User: The target is a bacterial type II toxin-antitoxin system toxin of the PemK/MazF family.

Target sequence: MYNEIFWAYVNFTNRSDGKRRPVLVIRQTETNYVVYRITTKYDNKSDWIKNKYLKISDWKQAGLQRLYWIDTIRPYNLPIVSTSLNYIGRLSDHDLHELMLIITKQS

Starting nanobody, numbered sequentially rather than by an antibody scheme: EVQLVESGGGLVQPGRSLTLSCAASGSISNSDFMGWYRQAPGKQRELVAAIVRSSTHYADSVKGRFTISRDNAKNSIYLQMNSLRPEDTALYYCARASGSDLLEIYWGQGTQVTVSS

Folding the sequences together gives this model.
Amino acid sequence: MYNEIFWAYVNFTNRSDGKRRPVLVIRQTETNYVVYRITTKYDNKSDWIKNKYLKISDWKQAGLQRLYWIDTIRPYNLPIVSTSLNYIGRLSDHDLHELMLIITKQS
Amino acid sequence: EVQLVESGGGLVQPGRSLTLSCAASGSISNSDFMGWYRQAPGKQRELVAAIVRSSTHYADSVKGRFTISRDNAKNSIYLQMNSLRPEDTALYYCARASGSDLLEIYWGQGTQVTVSS
């Protein structure tokens, strides 16, 4: 599950057309998935924000249908009891190395 | 808590070689991100070499001169540094991130490498 990409569905009342997002799962607590959001919205961000986004260069290998970025500004908690995860794929070794470069600069 | 202990640093002449070692107190796995970083005085810490799964990565400044390796049976990674230059002078750190928690990063205390004639 870790370093893997999922469609995340948050549904409090029913399964219907709740907005889904691709996420990278980085940790699981007793009650939450801890994730980075994955997005196509990059070009209009400030340079400071862009410096915190990782381009998923090997998006086909990761199982994505297009170019996405990982938003590393902060992780988000998704409640396990109300979140459905559908597997997409996993990061390539190259993209995982690049992700860790960003994370270790922040530590 | 995992502890990382670096060794093998020292003072060497330009053109010589050193091997750095990093021993982990617990088991390491191929899914862990492990790497060597270095920091010279007044500079930012930079990645030197990293290994995860079956792949290695090197900074452009060390490609062809440095080689990272992993021995899971010894819970260790190594950095073979050949053709050392004065610019390689730095405090070298071992780092580990668990494959199950990329935000939990462990650092060693560092081993000094000084390249000087």

Reply: All structures and binding outcomes here are computed rather than measured, so they may be mistaken.

User: The binder's Asp101, in CDR3, forms a salt bridge with the target's Arg27. If we make D101Y, do we lose affinity?

Reply: Yes, predicted affinity falls, so the starting design remains the incumbent. The variant has no reliable pose to inspect, but tyrosine lacks the negative charge that pairs with Arg27, which is probably the cost.

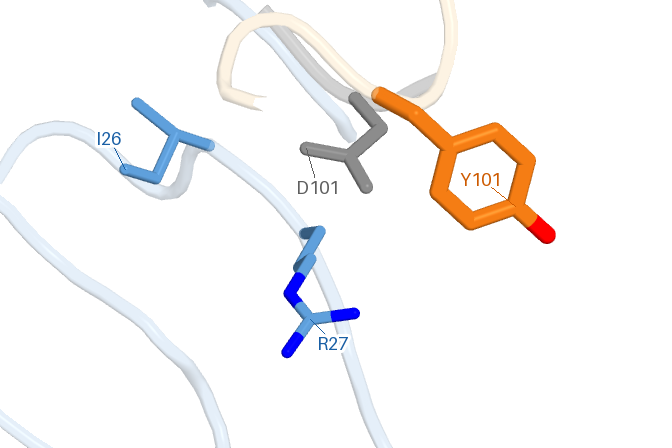
D101Y near target Ile26 and Arg27, with the old side chain gray, the new one orange and target residues blue. The close-ups each come from a single predicted structure, whose polar contacts are dashed; the text counts only contacts that most of the models share.

User: Arg53 in CDR2 makes a salt bridge to target Asp93 and a hydrogen bond to the Leu91 backbone, while lying near the like-charged Arg90. I only have budget for variants that improve binding. Does R53I qualify?

Reply: It doesn't; predicted binding goes down sharply, and the binder's placement becomes uncertain. Isoleucine can make neither polar interaction, which likely outweighs any relief of repulsion from Arg90.

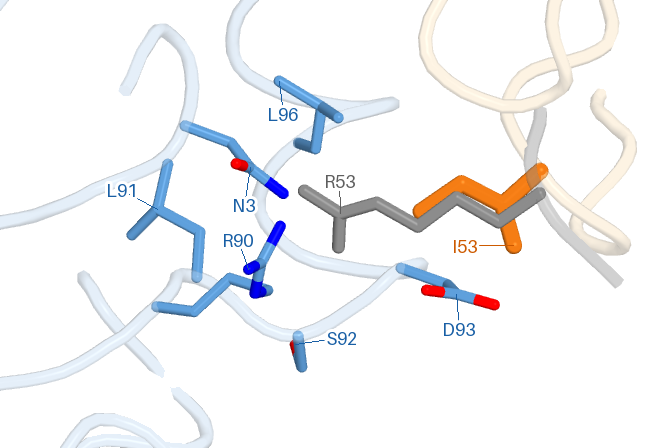
R53I with target Arg90, Leu91 and Asp93.

User: Phe33 in CDR1 rests against target His97 and Met100. Is it true that F33D would leave binding unaffected?

Reply: No, binding is predicted to drop steeply. No dependable complex emerges, but burying a carboxylate against methionine would presumably cost both hydration and nonpolar packing.

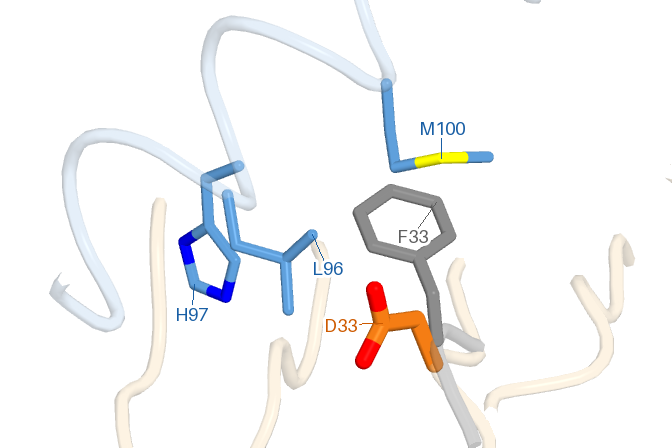
F33D laid onto the earlier design's pose, with target Leu96, His97 and Met100.

User: Ser55 in CDR2 touches target Asp93, and Leu103 in CDR3 touches target Ile26 and Pro75. S55D+L103Y: keep or toss, binding-wise?

Reply: Toss; modelled binding worsens greatly, with no trustworthy pose. Aspartate may repel Asp93, and tyrosine may crowd the leucine's site, but their effects cannot be separated.

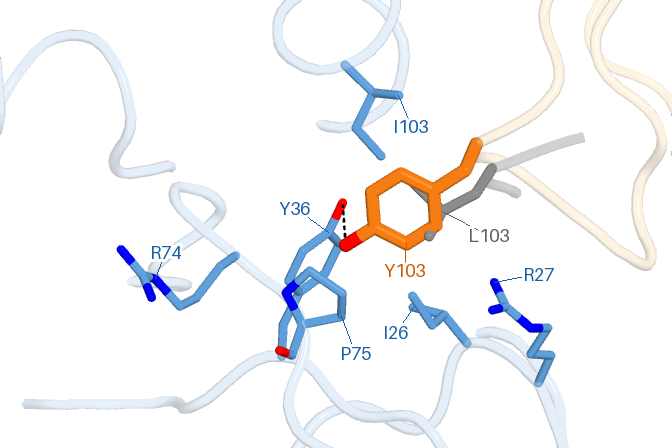
L103Y among target Ile26, Tyr36, Pro75 and Ile103.

User: Thr56 in CDR2 only grazes target His97. Explain whether T56S gains or loses affinity compared with the incumbent.

Reply: It gains predicted affinity and becomes the incumbent. Ser56 is just as peripheral, but binder Ser55 gains a hydrogen bond to target Asp93 and binder Leu103 reaches target Ile103, while binder Phe33 leaves His97. Removing threonine's methyl group may let the loop settle differently.

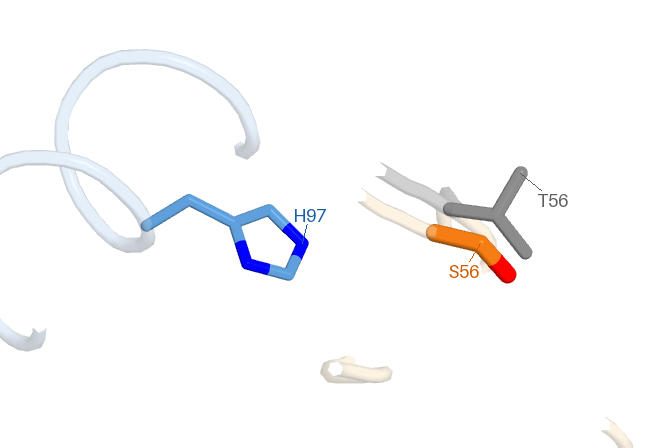
T56S beside target His97.

User: Ser100 in CDR3 lies against target Tyr2. Does the binder bind the target better with S100R?

Reply: Yes, it is predicted to bind better, so the incumbent now carries T56S+S100R. Arg100 contacts the same tyrosine. Its long chain and flat, charged tip may cover an aromatic ring better than serine can, though no new partner appears.

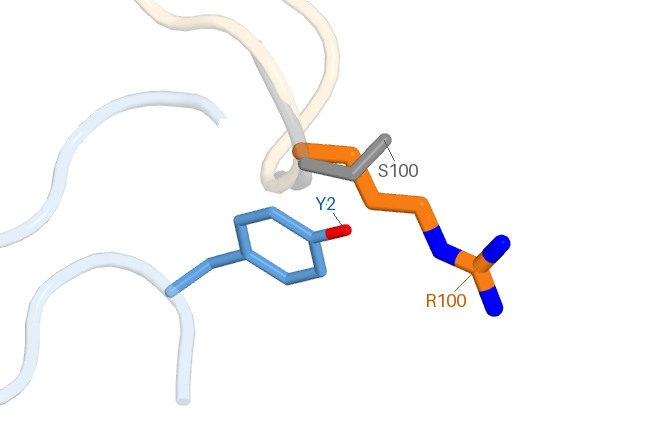
S100R beside target Tyr2.

User: The binder's Ser56 just brushes target His97. If we go back with S56T, do we lose affinity?

Reply: Yes, computed affinity falls, and serine stays. Thr56 still hardly meets His97, and binder Ile105 loses contact with target Ile103. The preference for serine holds in both directions, although the local contacts don't explain it.

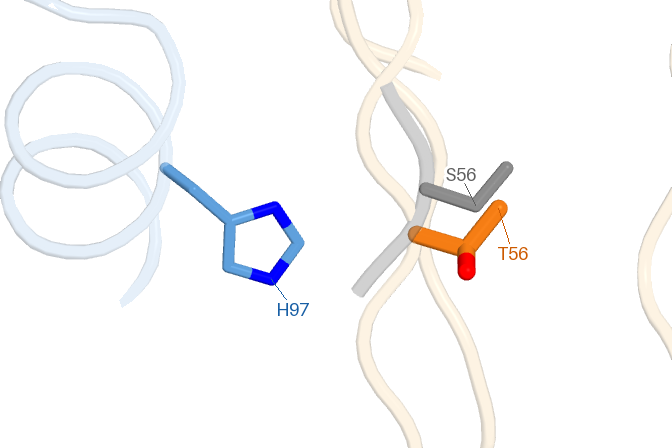
S56T beside target His97.

User: In CDR2, Arg53 engages target Arg90, Leu91, Asp93 and Leu96, and Ser54 hydrogen-bonds to Asp93. Does R53H+S54K earn a place in a budget reserved for better binders?

Reply: It doesn't; expected binding goes far down. His53 hydrogen-bonds to Arg90 and Asp93, but the salt bridge and the bond to Leu91 are gone, and Lys54 finds no stable partner. Binder Gly99 and Leu102 also let go of target Asn3. Together with R53I, this suggests that the arginine matters, though Lys54 may share the blame.

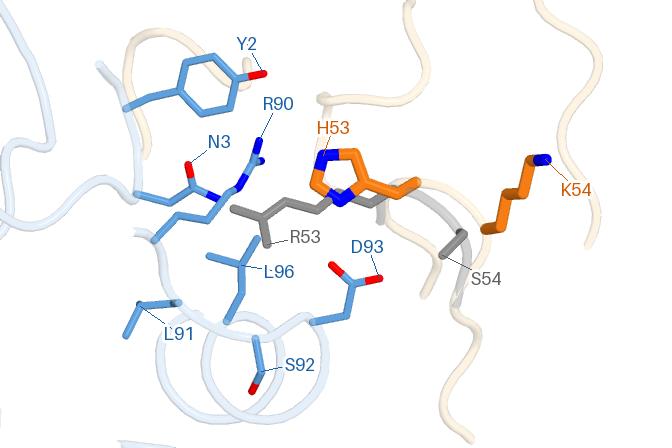
R53H+S54K with target Arg90, Leu91, Asp93 and Leu96.

User: Ala97 in CDR3 scarcely reaches target Met100. Is it true that A97V would leave binding unaffected?

Reply: No, predicted binding would drop. Val97 does pack against Met100, and binder Leu102 gains packing and a backbone hydrogen bond with target Ile26. However, binder Ser54 loses its bond to target Asp93, and Gly99 and Leu102 lose target Asn3. The added bulk seems to shift the loops, giving up more than it gains.

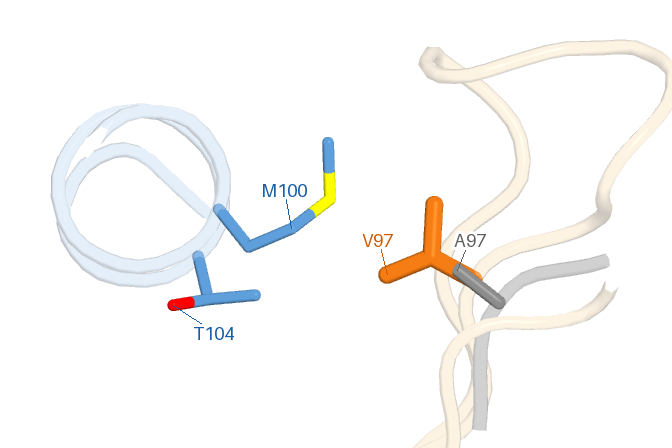
A97V with target Met100 and Thr104.

User: Val52 in CDR2 sits on target Leu96 and His97, while binder Leu103 contacts target Ile26, Tyr36, Pro75 and Ile103. V52R+L103V: keep or toss?

Reply: Toss; predicted binding is much worse, and the complex cannot be placed reliably. Arginine may be too large and charged for the valine's site, and shortening Leu103 may leave a gap. Either or both could be responsible.

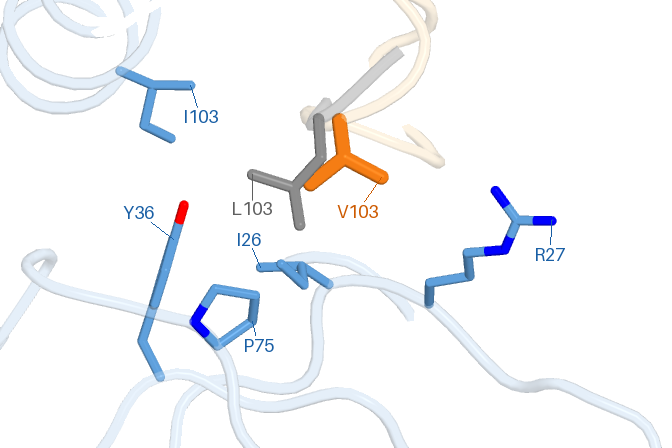
L103V among target Ile26, Tyr36, Pro75 and Ile103.

User: Binder Ser56 skims target His97, and the backbone of Gly99 in CDR3 hydrogen-bonds to target Asn3. Explain whether S56T+G99S gains or loses affinity against the incumbent.

Reply: It loses modelled affinity. Both positions keep their contacts, but binder Arg53 stops packing against target Arg90, binder Ser55 loses a backbone hydrogen bond to His97, and binder Leu103 leaves target Tyr36. S56T is unfavorable alone, so this says little about G99S.

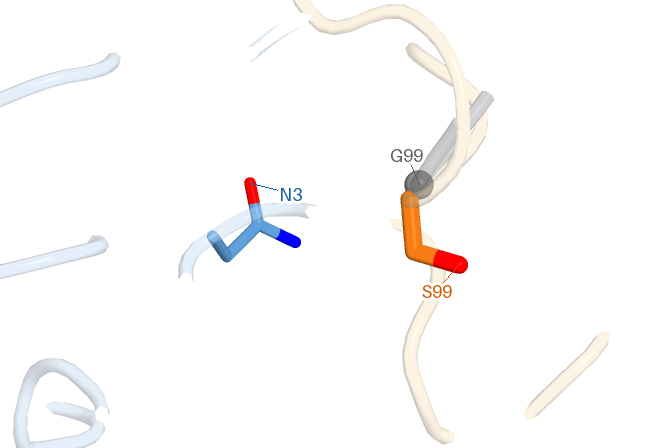
G99S beside target Asn3.

User: Leu102 in CDR3 nestles against target Asn3 and Met100. Does the binder bind better with L102S?

Reply: No, it is predicted to bind far worse, with no well-defined pose. A small, polar serine probably cannot fill the space or bury the nonpolar surface that leucine does.

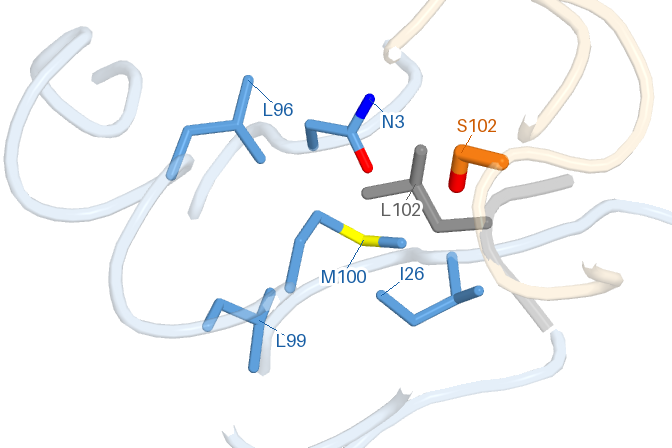
L102S laid onto the earlier design's pose, with target Asn3, Ile26, Leu96, Leu99 and Met100.

User: In the incumbent, Phe33 leans on target Met100. If we make F33I, do we lose affinity?

Reply: Yes, predicted affinity falls heavily, and the incumbent stays at T56S+S100R. Isoleucine keeps the nonpolar character but changes the shape, which may fit poorly in this setting. Without a reliable pose, the cause is unclear.

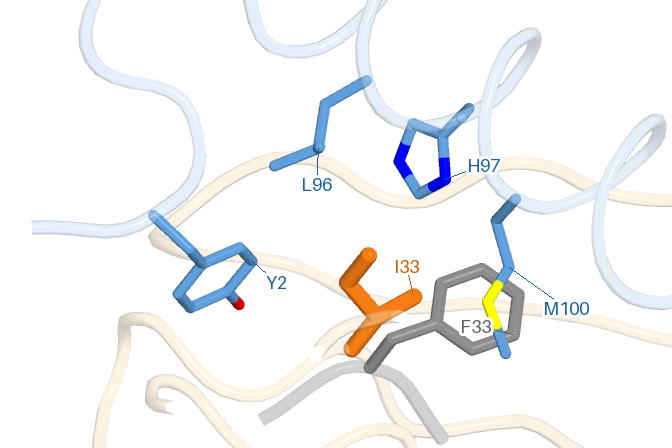
F33I with target Tyr2, Leu96, His97 and Met100.

User: Met34 in CDR1 has no lasting contact with the target, and His57 in CDR2 lies against target His97. I can only pay for improved binding. Does M34V+H57M qualify?

Reply: It qualifies; computed binding goes up, and both mutations join the incumbent. Met57 keeps the His97 contact, and Val34 likewise has no steady target partner. Flexible methionine may fit the target helix better, or Val34 may adjust CDR1 from within, but neither is tested alone.

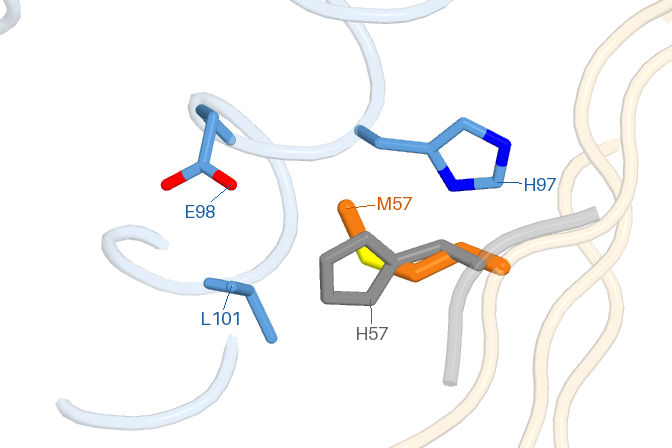
H57M with target His97, Glu98 and Leu101.

User: Binder Phe33 still rests on target Met100. Is it true that F33I would leave this incumbent's binding unaffected?

Reply: No, predicted binding would rise, and F33I is carried forward. Ile33 touches both Leu96 and Met100 of the target, and binder Ala97 also meets Met100. In the framework, Tyr37 leaves target Thr104 to hydrogen-bond with His97 and pack against Leu101, which binder Leu47 releases.

The same mutation is strongly unfavorable without M34V+H57M, so that pair apparently changes what fits here. A rejected mutation can deserve another look once its surroundings change.

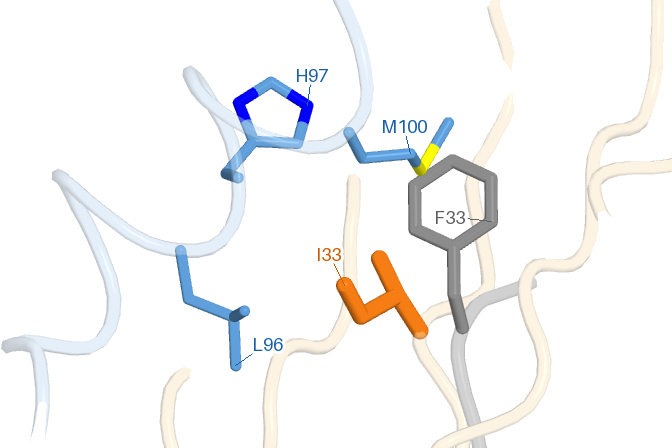
F33I with target Leu96, His97 and Met100.

User: Binder Ser55 sits against target Asp93 and hydrogen-bonds to it. S55Y: keep or toss, binding-wise?

Reply: Toss; expected binding worsens severely, and no convincing pose remains. Tyrosine also has a hydroxyl, but its ring probably carries that group too far out and crowds the helix.

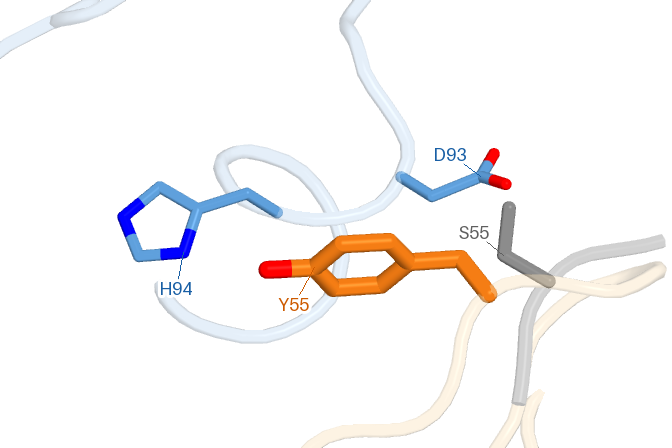
S55Y with target Asp93 and His94.

User: Binder Gly99 bonds through its backbone to target Asn3. Explain whether G99S alone gains or loses affinity relative to the incumbent.

Reply: It loses a great deal of predicted affinity. Ser99 keeps the bond, and binder Leu102 even adds contact with target Met100, so the contacts don't account for the loss. The loop may need a backbone shape that glycine adopts more easily.

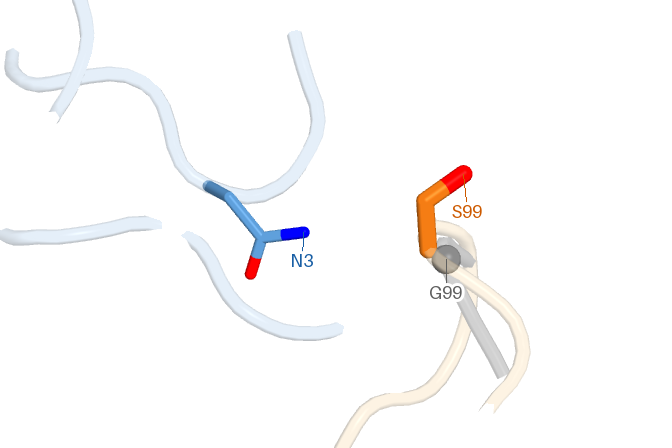
G99S next to target Asn3.

User: Binder Ile33 spans target Leu96 and Met100. Does the binder bind better with I33V?

Reply: No, modelled binding is far worse. Val33 keeps Met100 but loses Leu96. In CDR3, Leu102 and Ile105 lose target Ile103, while Leu103 gains it and Leu102 picks up target Asn3. With one carbon fewer, valine seems too short to bridge the two helix residues.

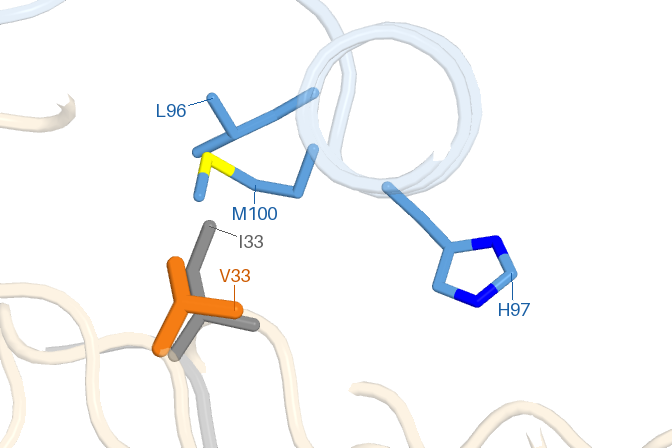
I33V with target Leu96, His97 and Met100.

User: Which design is best overall, and what does this target want from a binder?

Reply: The best carries F33I+M34V+T56S+H57M+S100R and is predicted to bind far better than the start, with a confidently modelled interface.

Its sequence: EVQLVESGGGLVQPGRSLTLSCAASGSISNSDIVGWYRQAPGKQRELVAAIVRSSSMYADSVKGRFTISRDNAKNSIYLQMNSLRPEDTALYYCARASGRDLLEIYWGQGTQVTVSS

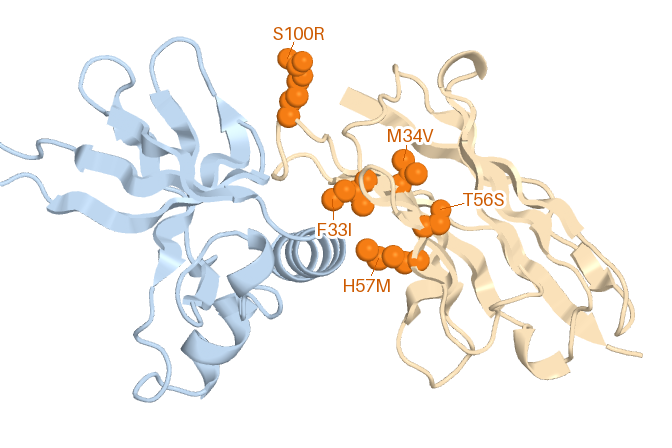
The whole final complex, with the target pale blue, the binder pale orange and side chains that differ from the start as orange spheres.

The predictions favor nonpolar side chains along the target helix from Asp93 to Thr104, supplied by binder Ile33, Val52, Met57, Ala97 and Ile105. Framework Tyr37 and Trp107 add hydrogen bonds to target His97 and Thr104, respectively. Shape matters: isoleucine beats phenylalanine at position 33 only with M34V+H57M present.

At target Asp93, they favor a salt bridge from binder Arg53 and a small hydrogen-bond donor at 55, with serine beside it at 56. In CDR3, they favor Gly99 at target Asn3, Arg100 on target Tyr2, Asp101 paired with target Arg27, and leucines at 102 and 103 around target Ile26.

They argue against removing either salt bridge, putting aspartate or valine at binder position 33, making 102 small and polar, or enlarging 55, 56, 97 or 99.